The target is the putative mRNA interferase YoeB from Bacteroidota, or possibly one domain of it. Its binding site spans helices and neighbouring strands, mixing hydrophobic and charged side chains. Nothing here was measured: all structures and outcomes are predictions.

Target sequence: MIFEIDYTFEALEDIEKLKNTGNKVVLKKLFSLIQELKHHPETGTGKPERLKHYQQNTWSRRIDKKNRLVYLIDGTKIVVTILGAYGHYGDK

The starting binder, a 116-residue nanobody: QLQLVESGGGLVQAGGSMRLSCAASGTVILNLMGWHRQAPGKQRELVAKIAGGYTYIDDSVKGRFTISRDNTKNTVYLQMNSLKVEDTAVYYCAALVVGPGLDDYWGQGTQVTVSS

The predicted pose of the binder on its target:
């Protein structure tokens, strides 16, 4: 089963910010996580965690110490929507 | 190798309408598609973009231009209504692919000329 990956404008802006840092290791990790989401969005690397305070089926994975990949899983349409890729949840 | 081909440009009278099309070659999934324009002596500016189910239209053309996408043909459209002389520009199709990096693709552009 292969999930389609969609991106919000905010997510694409976040990815551009990560690219502009020049940190190729972070970009490689991000792409690796996105490949995992296509096949197994609830398991894998980056400590997948359901964010239970969201009403929709929202998850996070760690890209690195500073950045989280936040995404929405729609198991009915078989789509994962990337909501954000920059910054850290719980760190204001 | 991804290529973007614009079509539908040309000469139109002020108040008229025109529809631009941009077709992407190959089977690559385009995560963002959009239209930019560049008038003579000015910087290229964003006109409209579409990603998934989300659209953006620049304020200068809001209410007159509409962007839409046909995912079955990897094609994006710009419907331009109530055209004004200041809309005269070369219109460029652009796409963004999220892959091992973040890759931009641009078409060669199509001229839109609005005469009064």
């Amino acid at each position: 089963m292969i999930f389609e990956i969609d991106y919000t404008f905010e997510a694409l802006e976040d990815i551009e910010k990560l690219k502009n840092t020049g940190n190729k290791v972070v970009l490689k990790k991000l792409f690796s996580l996105i490949q995992e989401l296509k096949h197994h969005p609830e398991t894998g690397t980056g400590k997948p965690e359901r964010l239970k305070h969201y009403q929709q089926n929202t998850w996070s994975r760690r890209i690195d110490k500073k950045n989280r990949l936040v995404y929405l899983i729609d198991g009915t349409k078989i789509v994962v929507t990337i909501l954000g890729a920059y910054g850290h949840y719980g760190d204001k | 190798q991804l290529q973007l081909v614009e079509s539908g440009g040309g000469l139109v009278q002020a108040g008229g309408s025109m529809r631009l099309s941009c077709a992407a070659s190959g089977t690559v999934i385009l995560n963002l598609m959009g239209w930019h324009r560049q008038a003579p002596g000015k910087q290229r500016e964003l006109v409209a973009k579409i990603a998934g189910g989300y659209t953006y239209i620049d304020d200068s053309v809001k209410g007159r231009f509409t962007i839409s996408r046909d995912n079955t043909k990897n094609t994006v459209y710009l419907q331009m209504n109530s055209l004004k002389v200041e809309d005269t520009a070369v219109y460029y199709c652009a796409a963004l692919v999220v892959g091992p990096g973040l890759d931009d693709y641009w078409g060669q552009g199509t001229q839109v000329t609005v005469s009064s």

Residues are numbered sequentially along each chain, without an antibody numbering scheme. At the start, the binder's CDR1 loop lay against target Tyr7, Phe9 and Leu12, and CDR2 gathered around Phe9. CDR3 reached target Tyr7 and the helical residues Ile15, Glu16, Lys19 and Phe31. Each candidate made one replacement in the current lead, initially this starting design.

## Candidate 1: P100Y

Binder Pro100, in CDR3, rested against target Phe31. With tyrosine there, the model rated the nanobody far less likely to bind. It could not place the binder reliably, which suggests that proline's compact ring or rigid backbone mattered.

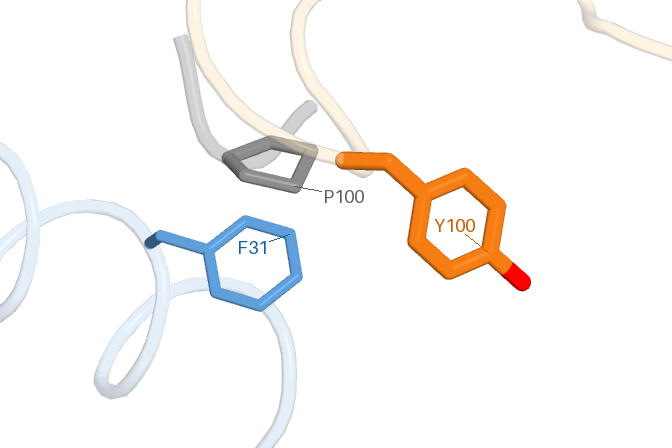
P100Y beside target Phe31, with the old side chain in gray, the new one in orange and the target in blue. Dashes in these pictures mark polar contacts in a single prediction; the discussion ignores those that don't recur across predictions.

## Candidate 2: Y56R

In CDR2, arginine replaced Tyr56, which touched target Phe9. The predicted likelihood of binding hardly moved, and the current lead stayed. Arg56 kept the Phe9 contact and formed a salt bridge with target Glu13, but binder Tyr54 lost touch with target Thr8. Gain and loss may have cancelled.

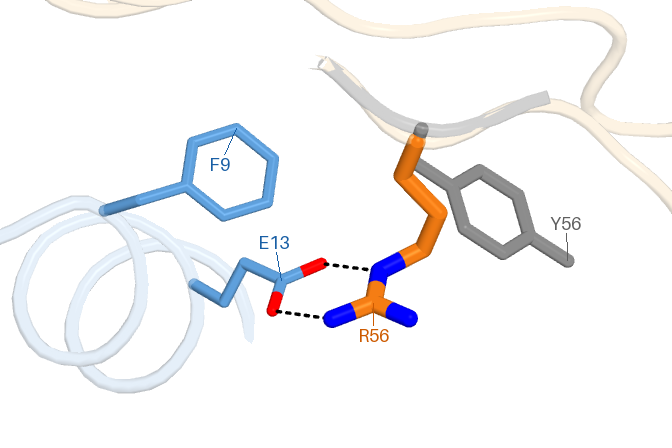
Y56R with target Phe9 and Glu13, the old binder overlaid on the new pose.

## Candidate 3: K49M

Lys49, another CDR2 residue against target Phe9, became methionine. This candidate was far less likely to bind, by the model, and had no dependable pose. Methionine is similarly long but uncharged, so the lysine's charge may have been useful, perhaps because target Glu13 lay nearby.

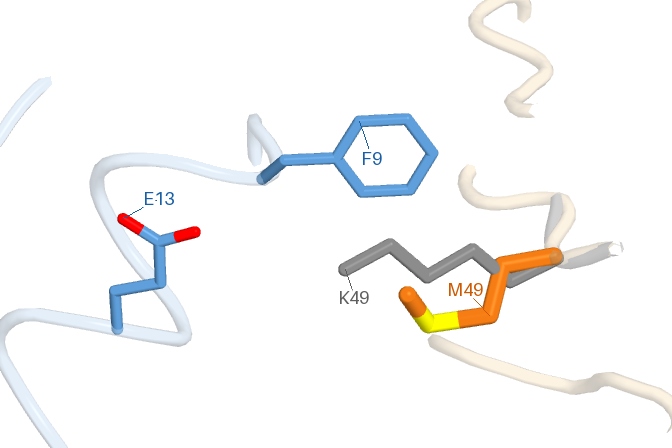
K49M overlaid on the earlier pose, with target Phe9 and Glu13.

## Candidate 4: K49F

The same binder lysine beside target Phe9 was changed to phenylalanine. Binding became much less likely in the model, and no trustworthy arrangement emerged. Aromatic rings can stack, but a hydrophobic ring apparently could not stand in for lysine's polar tip.

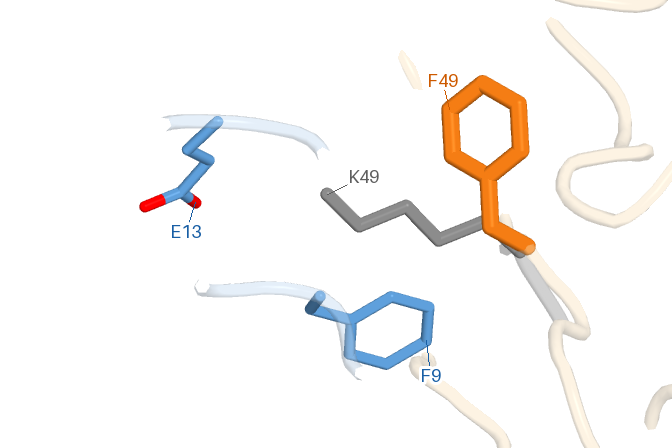
K49F overlaid on the earlier pose, with target Phe9 and Glu13.

## Candidate 5: L102H

Histidine replaced CDR3's Leu102, which lay against target Ile15, Glu16 and Lys19 and made a backbone hydrogen bond to that lysine. The model found this candidate about as likely to bind, and it was not kept. His102 touched only Glu16, while binder Gly99 picked up a backbone hydrogen bond to Lys19, possibly offsetting the losses.

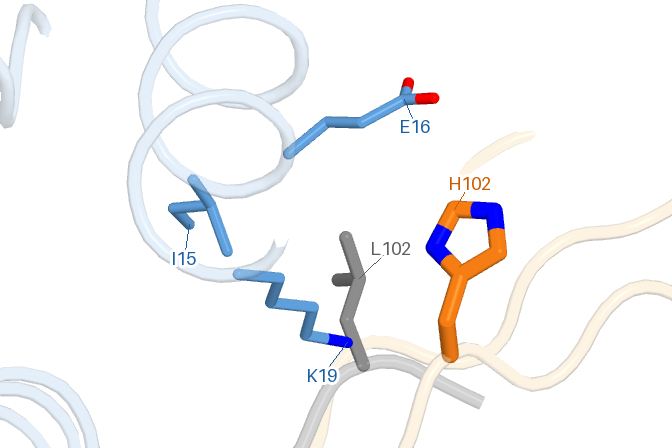
L102H with target Ile15, Glu16 and Lys19.

## Candidate 6: N31I

In CDR1, Asn31 sat against target Tyr7. Replacing it with isoleucine made the nanobody far less likely to bind, by the model. Its placement became uncertain, perhaps because a side chain that branches next to the backbone was too bulky here.

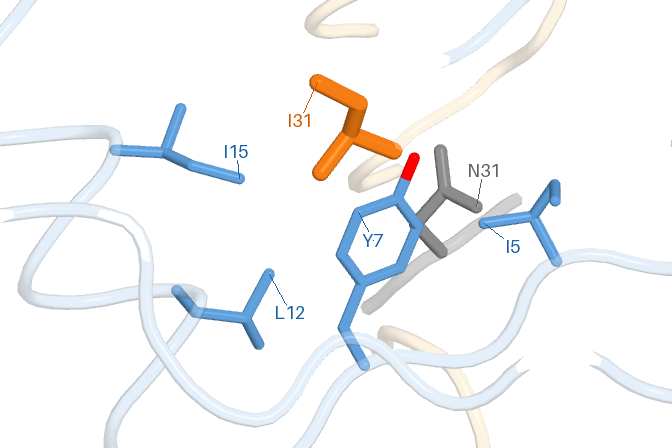
N31I among target Ile5, Tyr7, Leu12 and Ile15.

## Candidate 7: L102G

Glycine removed the side chain that binder Leu102 had laid against target Ile15, Glu16 and Lys19. The model judged binding less likely and gave no reliable pose. Unlike histidine, glycine offers almost nothing to pack with, and it may also have loosened the loop.

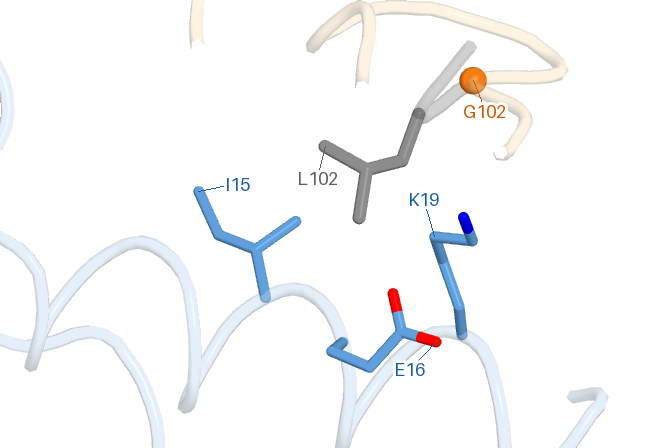
L102G with target Ile15, Glu16 and Lys19.

## Candidate 8: Y56T

Binder Tyr56, a neighbour of target Phe9, became threonine. The result was less likely to bind, by the model, with no clear docking position. Tyrosine and arginine had both reached Phe9, and threonine was probably too short.

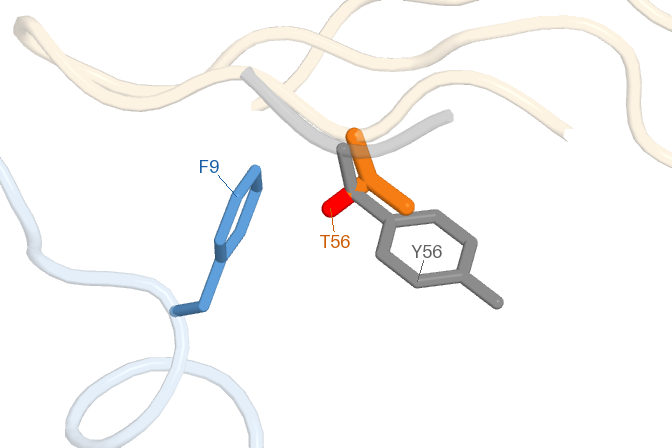
Y56T beside target Phe9.

## Candidate 9: L102F

Phenylalanine took the place of binder Leu102, next to target Ile15, Glu16 and Lys19. By the model, this candidate was more likely to bind, and it became the current lead.

Phe102 kept the Ile15 and Lys19 contacts and the backbone hydrogen bond, left Glu16, and reached target Leu27, Leu30, Phe31 and Ile34. The larger ring seems to have filled a hydrophobic pocket between the helices, outweighing a lost contact between binder Leu32 and target Phe9.

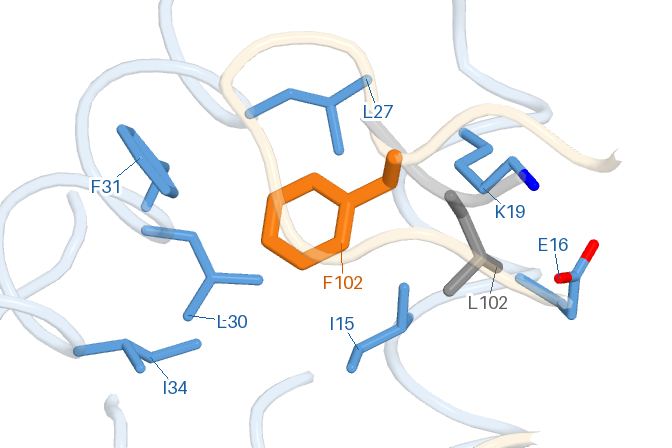
L102F among target Ile15, Glu16, Lys19, Leu27, Leu30, Phe31 and Ile34.

## Candidate 10: Y54R

In the current lead, CDR2's Tyr54 touched target Tyr7, Thr8, Phe9 and Thr81. Arginine there raised the predicted likelihood of binding, so Y54R was carried forward with L102F. Arg54 still lay against Thr8 and Phe9 and added a salt bridge to target Asp6. Pairing with that acidic strand residue was probably worth more than tyrosine's broader packing.

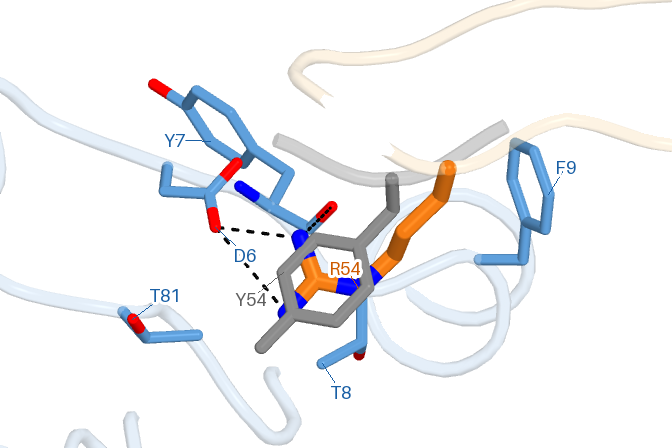
Y54R with target Asp6, Tyr7, Thr8, Phe9 and Thr81.

## Candidate 11: P100Y

Tyrosine again replaced binder Pro100 against target Phe31, now in the updated lead. The model rated it far less likely to bind. Tyr100 only grazed Phe31, CDR1's contacts shifted, and binder Arg54 lost target Asp6 and Thr8. Such distant changes suggest that the whole nanobody had moved.

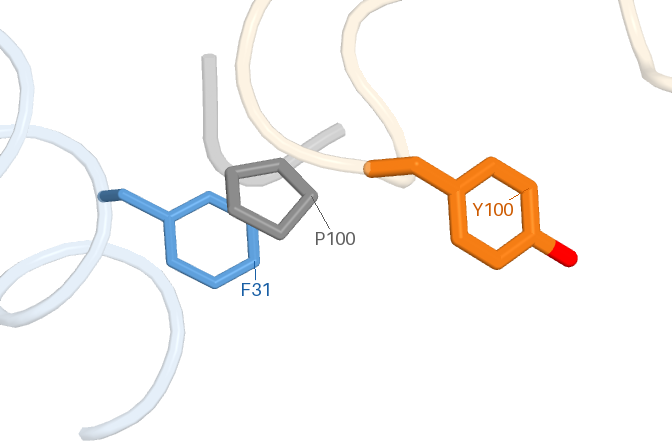
P100Y with target Phe31, the old binder overlaid on the new pose.

## Candidate 12: K49N

Binder Lys49, against target Phe9, was changed to asparagine. Binding was less likely in the model. Asn49 still touched Phe9, so the contacts do not explain the drop, though lost positive charge would fit all three replacements here.

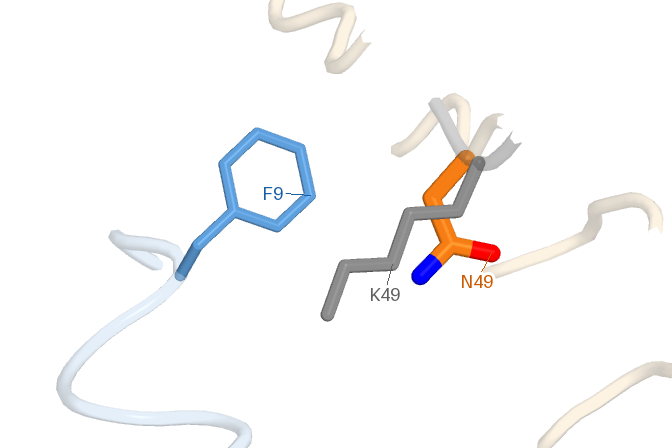
K49N beside target Phe9.

## Candidate 13: G99P

CDR3's Gly99, which only brushed target Phe31, became proline. The modelled chance of binding fell sharply, and the complex had no reliable arrangement. Proline restricts the backbone and may have blocked a turn the loop needed.

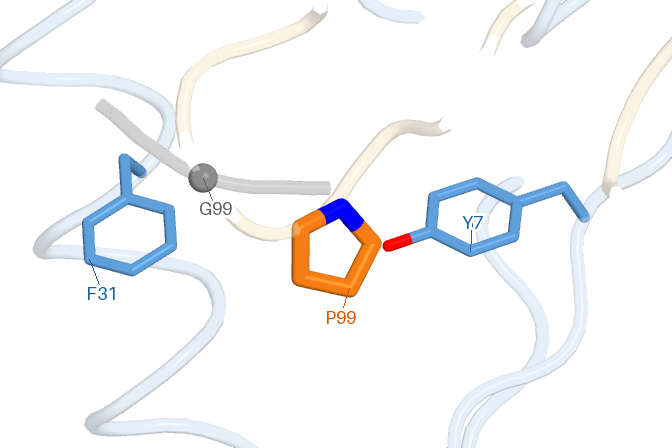
G99P with target Tyr7 and Phe31.

## Candidate 14: G99I

Isoleucine was tried at the same binder glycine, at the edge of target Phe31. This candidate was far less likely to bind, by the model, and could not be placed with confidence. A bulky, branched residue probably crowded or strained the loop.

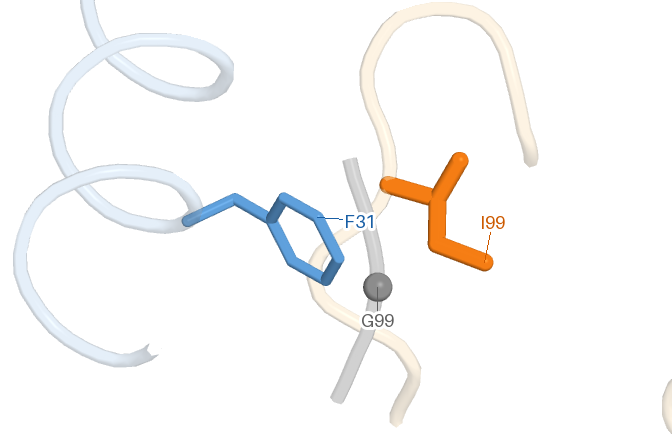
G99I beside target Phe31.

## Candidate 15: G99S

Serine replaced binder Gly99, again near target Phe31. The model saw little difference in the likelihood of binding, and glycine was retained. Ser99 made the same glancing contact, suggesting that the position tolerated a small side chain without profiting from it.

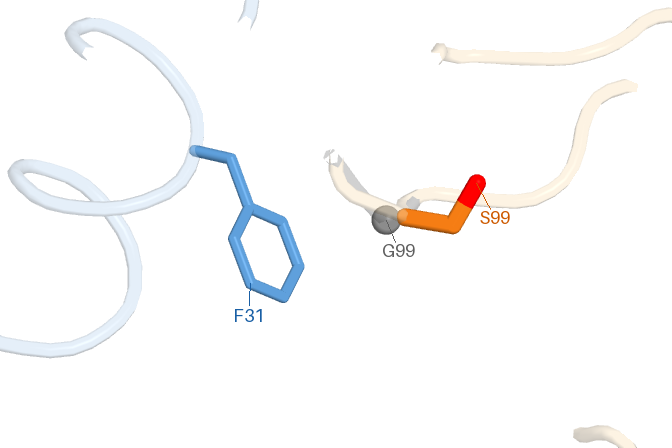
G99S beside target Phe31.

## Candidate 16: P100M

Binder Pro100 gave up its place against target Phe31 to methionine. By the model, binding became far less likely. Met100 found no lasting partner, binder Arg54 again lost target Asp6 and Thr8, and binder Asn31 slid from target Tyr7 to Leu12. A flexible chain fared as poorly as an aromatic one, so proline probably helped set the loop's shape.

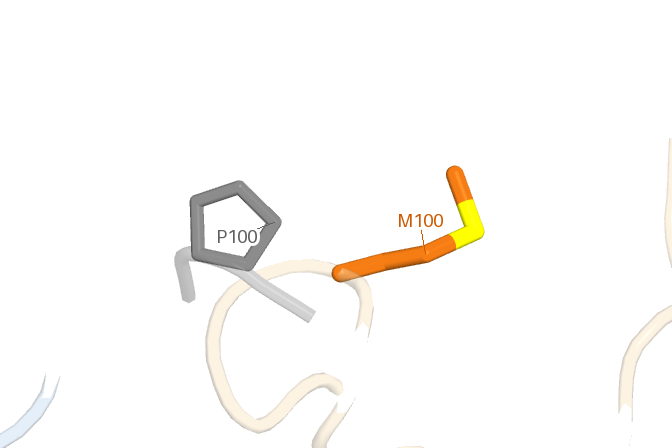
P100M with the old binder overlaid on the new pose and no target residue close enough to draw.

## Candidate 17: G101Y

Tyrosine replaced CDR3's Gly101, which had only slight contact with target Leu27. The candidate was about as likely to bind in the model, leaving the current lead unchanged. Tyr101 lay against target Lys24 and Lys28 and hydrogen-bonded to Lys28, but contacts with such flexible side chains may be worth little.

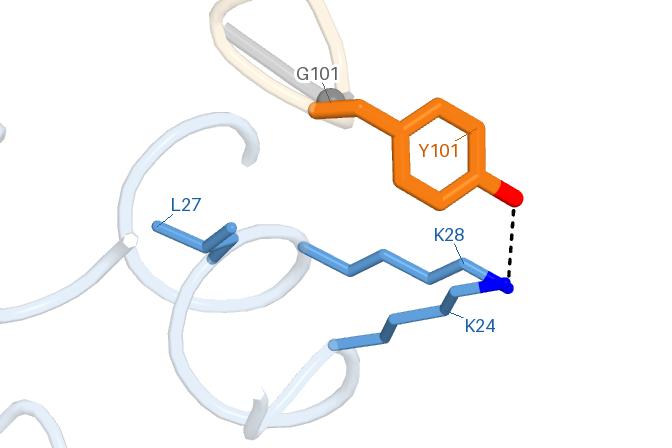
G101Y with target Lys24, Leu27 and Lys28.

## Candidate 18: G101W

The same binder glycine near target Leu27 became tryptophan. The predicted chance of binding stayed roughly level, and the replacement was not adopted. Trp101 touched only target Lys24. This position seemed to have room for large rings but no pocket to reward them.

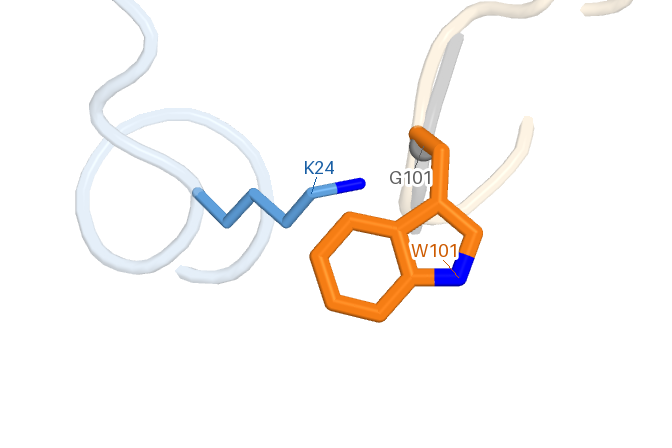
G101W beside target Lys24.

## Candidate 19: N31A

Binder Asn31, against target Tyr7, was trimmed to alanine. The model found this candidate more likely to bind, and it became the current lead. Ala31 kept the Tyr7 contact, while binder Phe102 stopped packing against target Lys19, so the contacts offer no clear explanation. Given the isoleucine result, a small side chain may simply have fitted better.

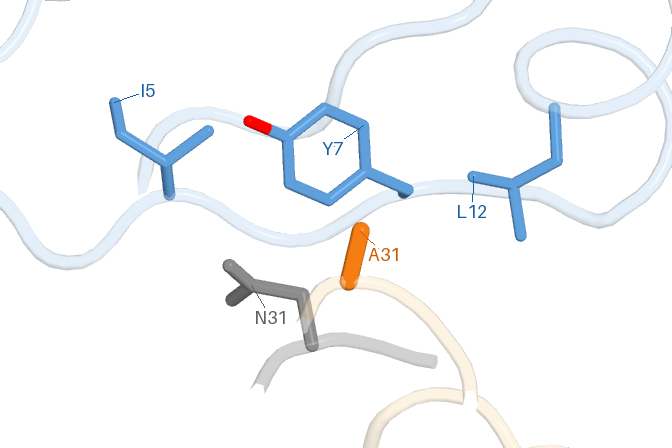
N31A with target Ile5, Tyr7 and Leu12.

## What this target wants

The best design combined L102F, Y54R and N31A. By the model, it was far more likely to bind than the starting nanobody, and its interface was predicted with confidence.

Final sequence: QLQLVESGGGLVQAGGSMRLSCAASGTVILALMGWHRQAPGKQRELVAKIAGGRTYIDDSVKGRFTISRDNTKNTVYLQMNSLKVEDTAVYYCAALVVGPGFDDYWGQGTQVTVSS

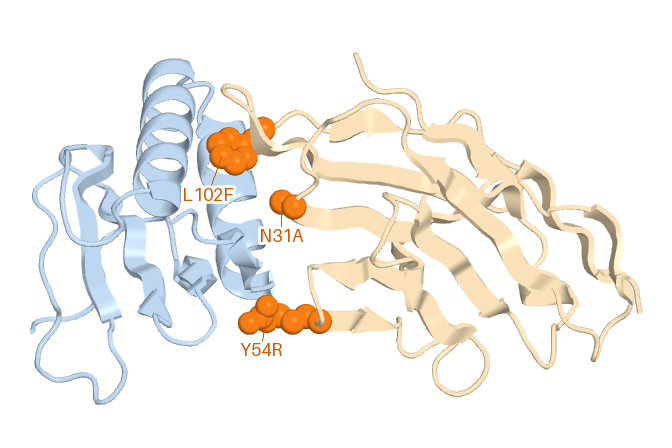
The final complex, with the target in pale blue, the binder in pale orange and the side chains changed by N31A, Y54R and L102F as orange spheres.

On the helices, the predictions favor phenylalanine at binder position 102, seated among target Ile15, Leu27, Leu30, Phe31 and Ile34, with its backbone hydrogen-bonded to Lys19. Binder Val98 spanned target Tyr7 and Phe31, and binder Asp104 formed a salt bridge with target Lys19 despite sitting near the like-charged Glu16. Neither Val98 nor Asp104 was varied.

Toward the strands, they favor arginine at binder position 54 to pair with target Asp6, and a small residue at 31 against target Tyr7, alongside binder Leu32 on target Leu12. Around target Phe9, which binder Ala51 also touched, they favor lysine at 49 and a long side chain such as tyrosine or arginine at 56.

In CDR3, the predictions favor keeping Pro100, with glycine or serine at 99, while large rings at 101 add nothing. The binder changes they argue against are isoleucine at 31, loss of charge at 49, short side chains at 56 or 102, proline or bulk at 99, and large replacements for Pro100.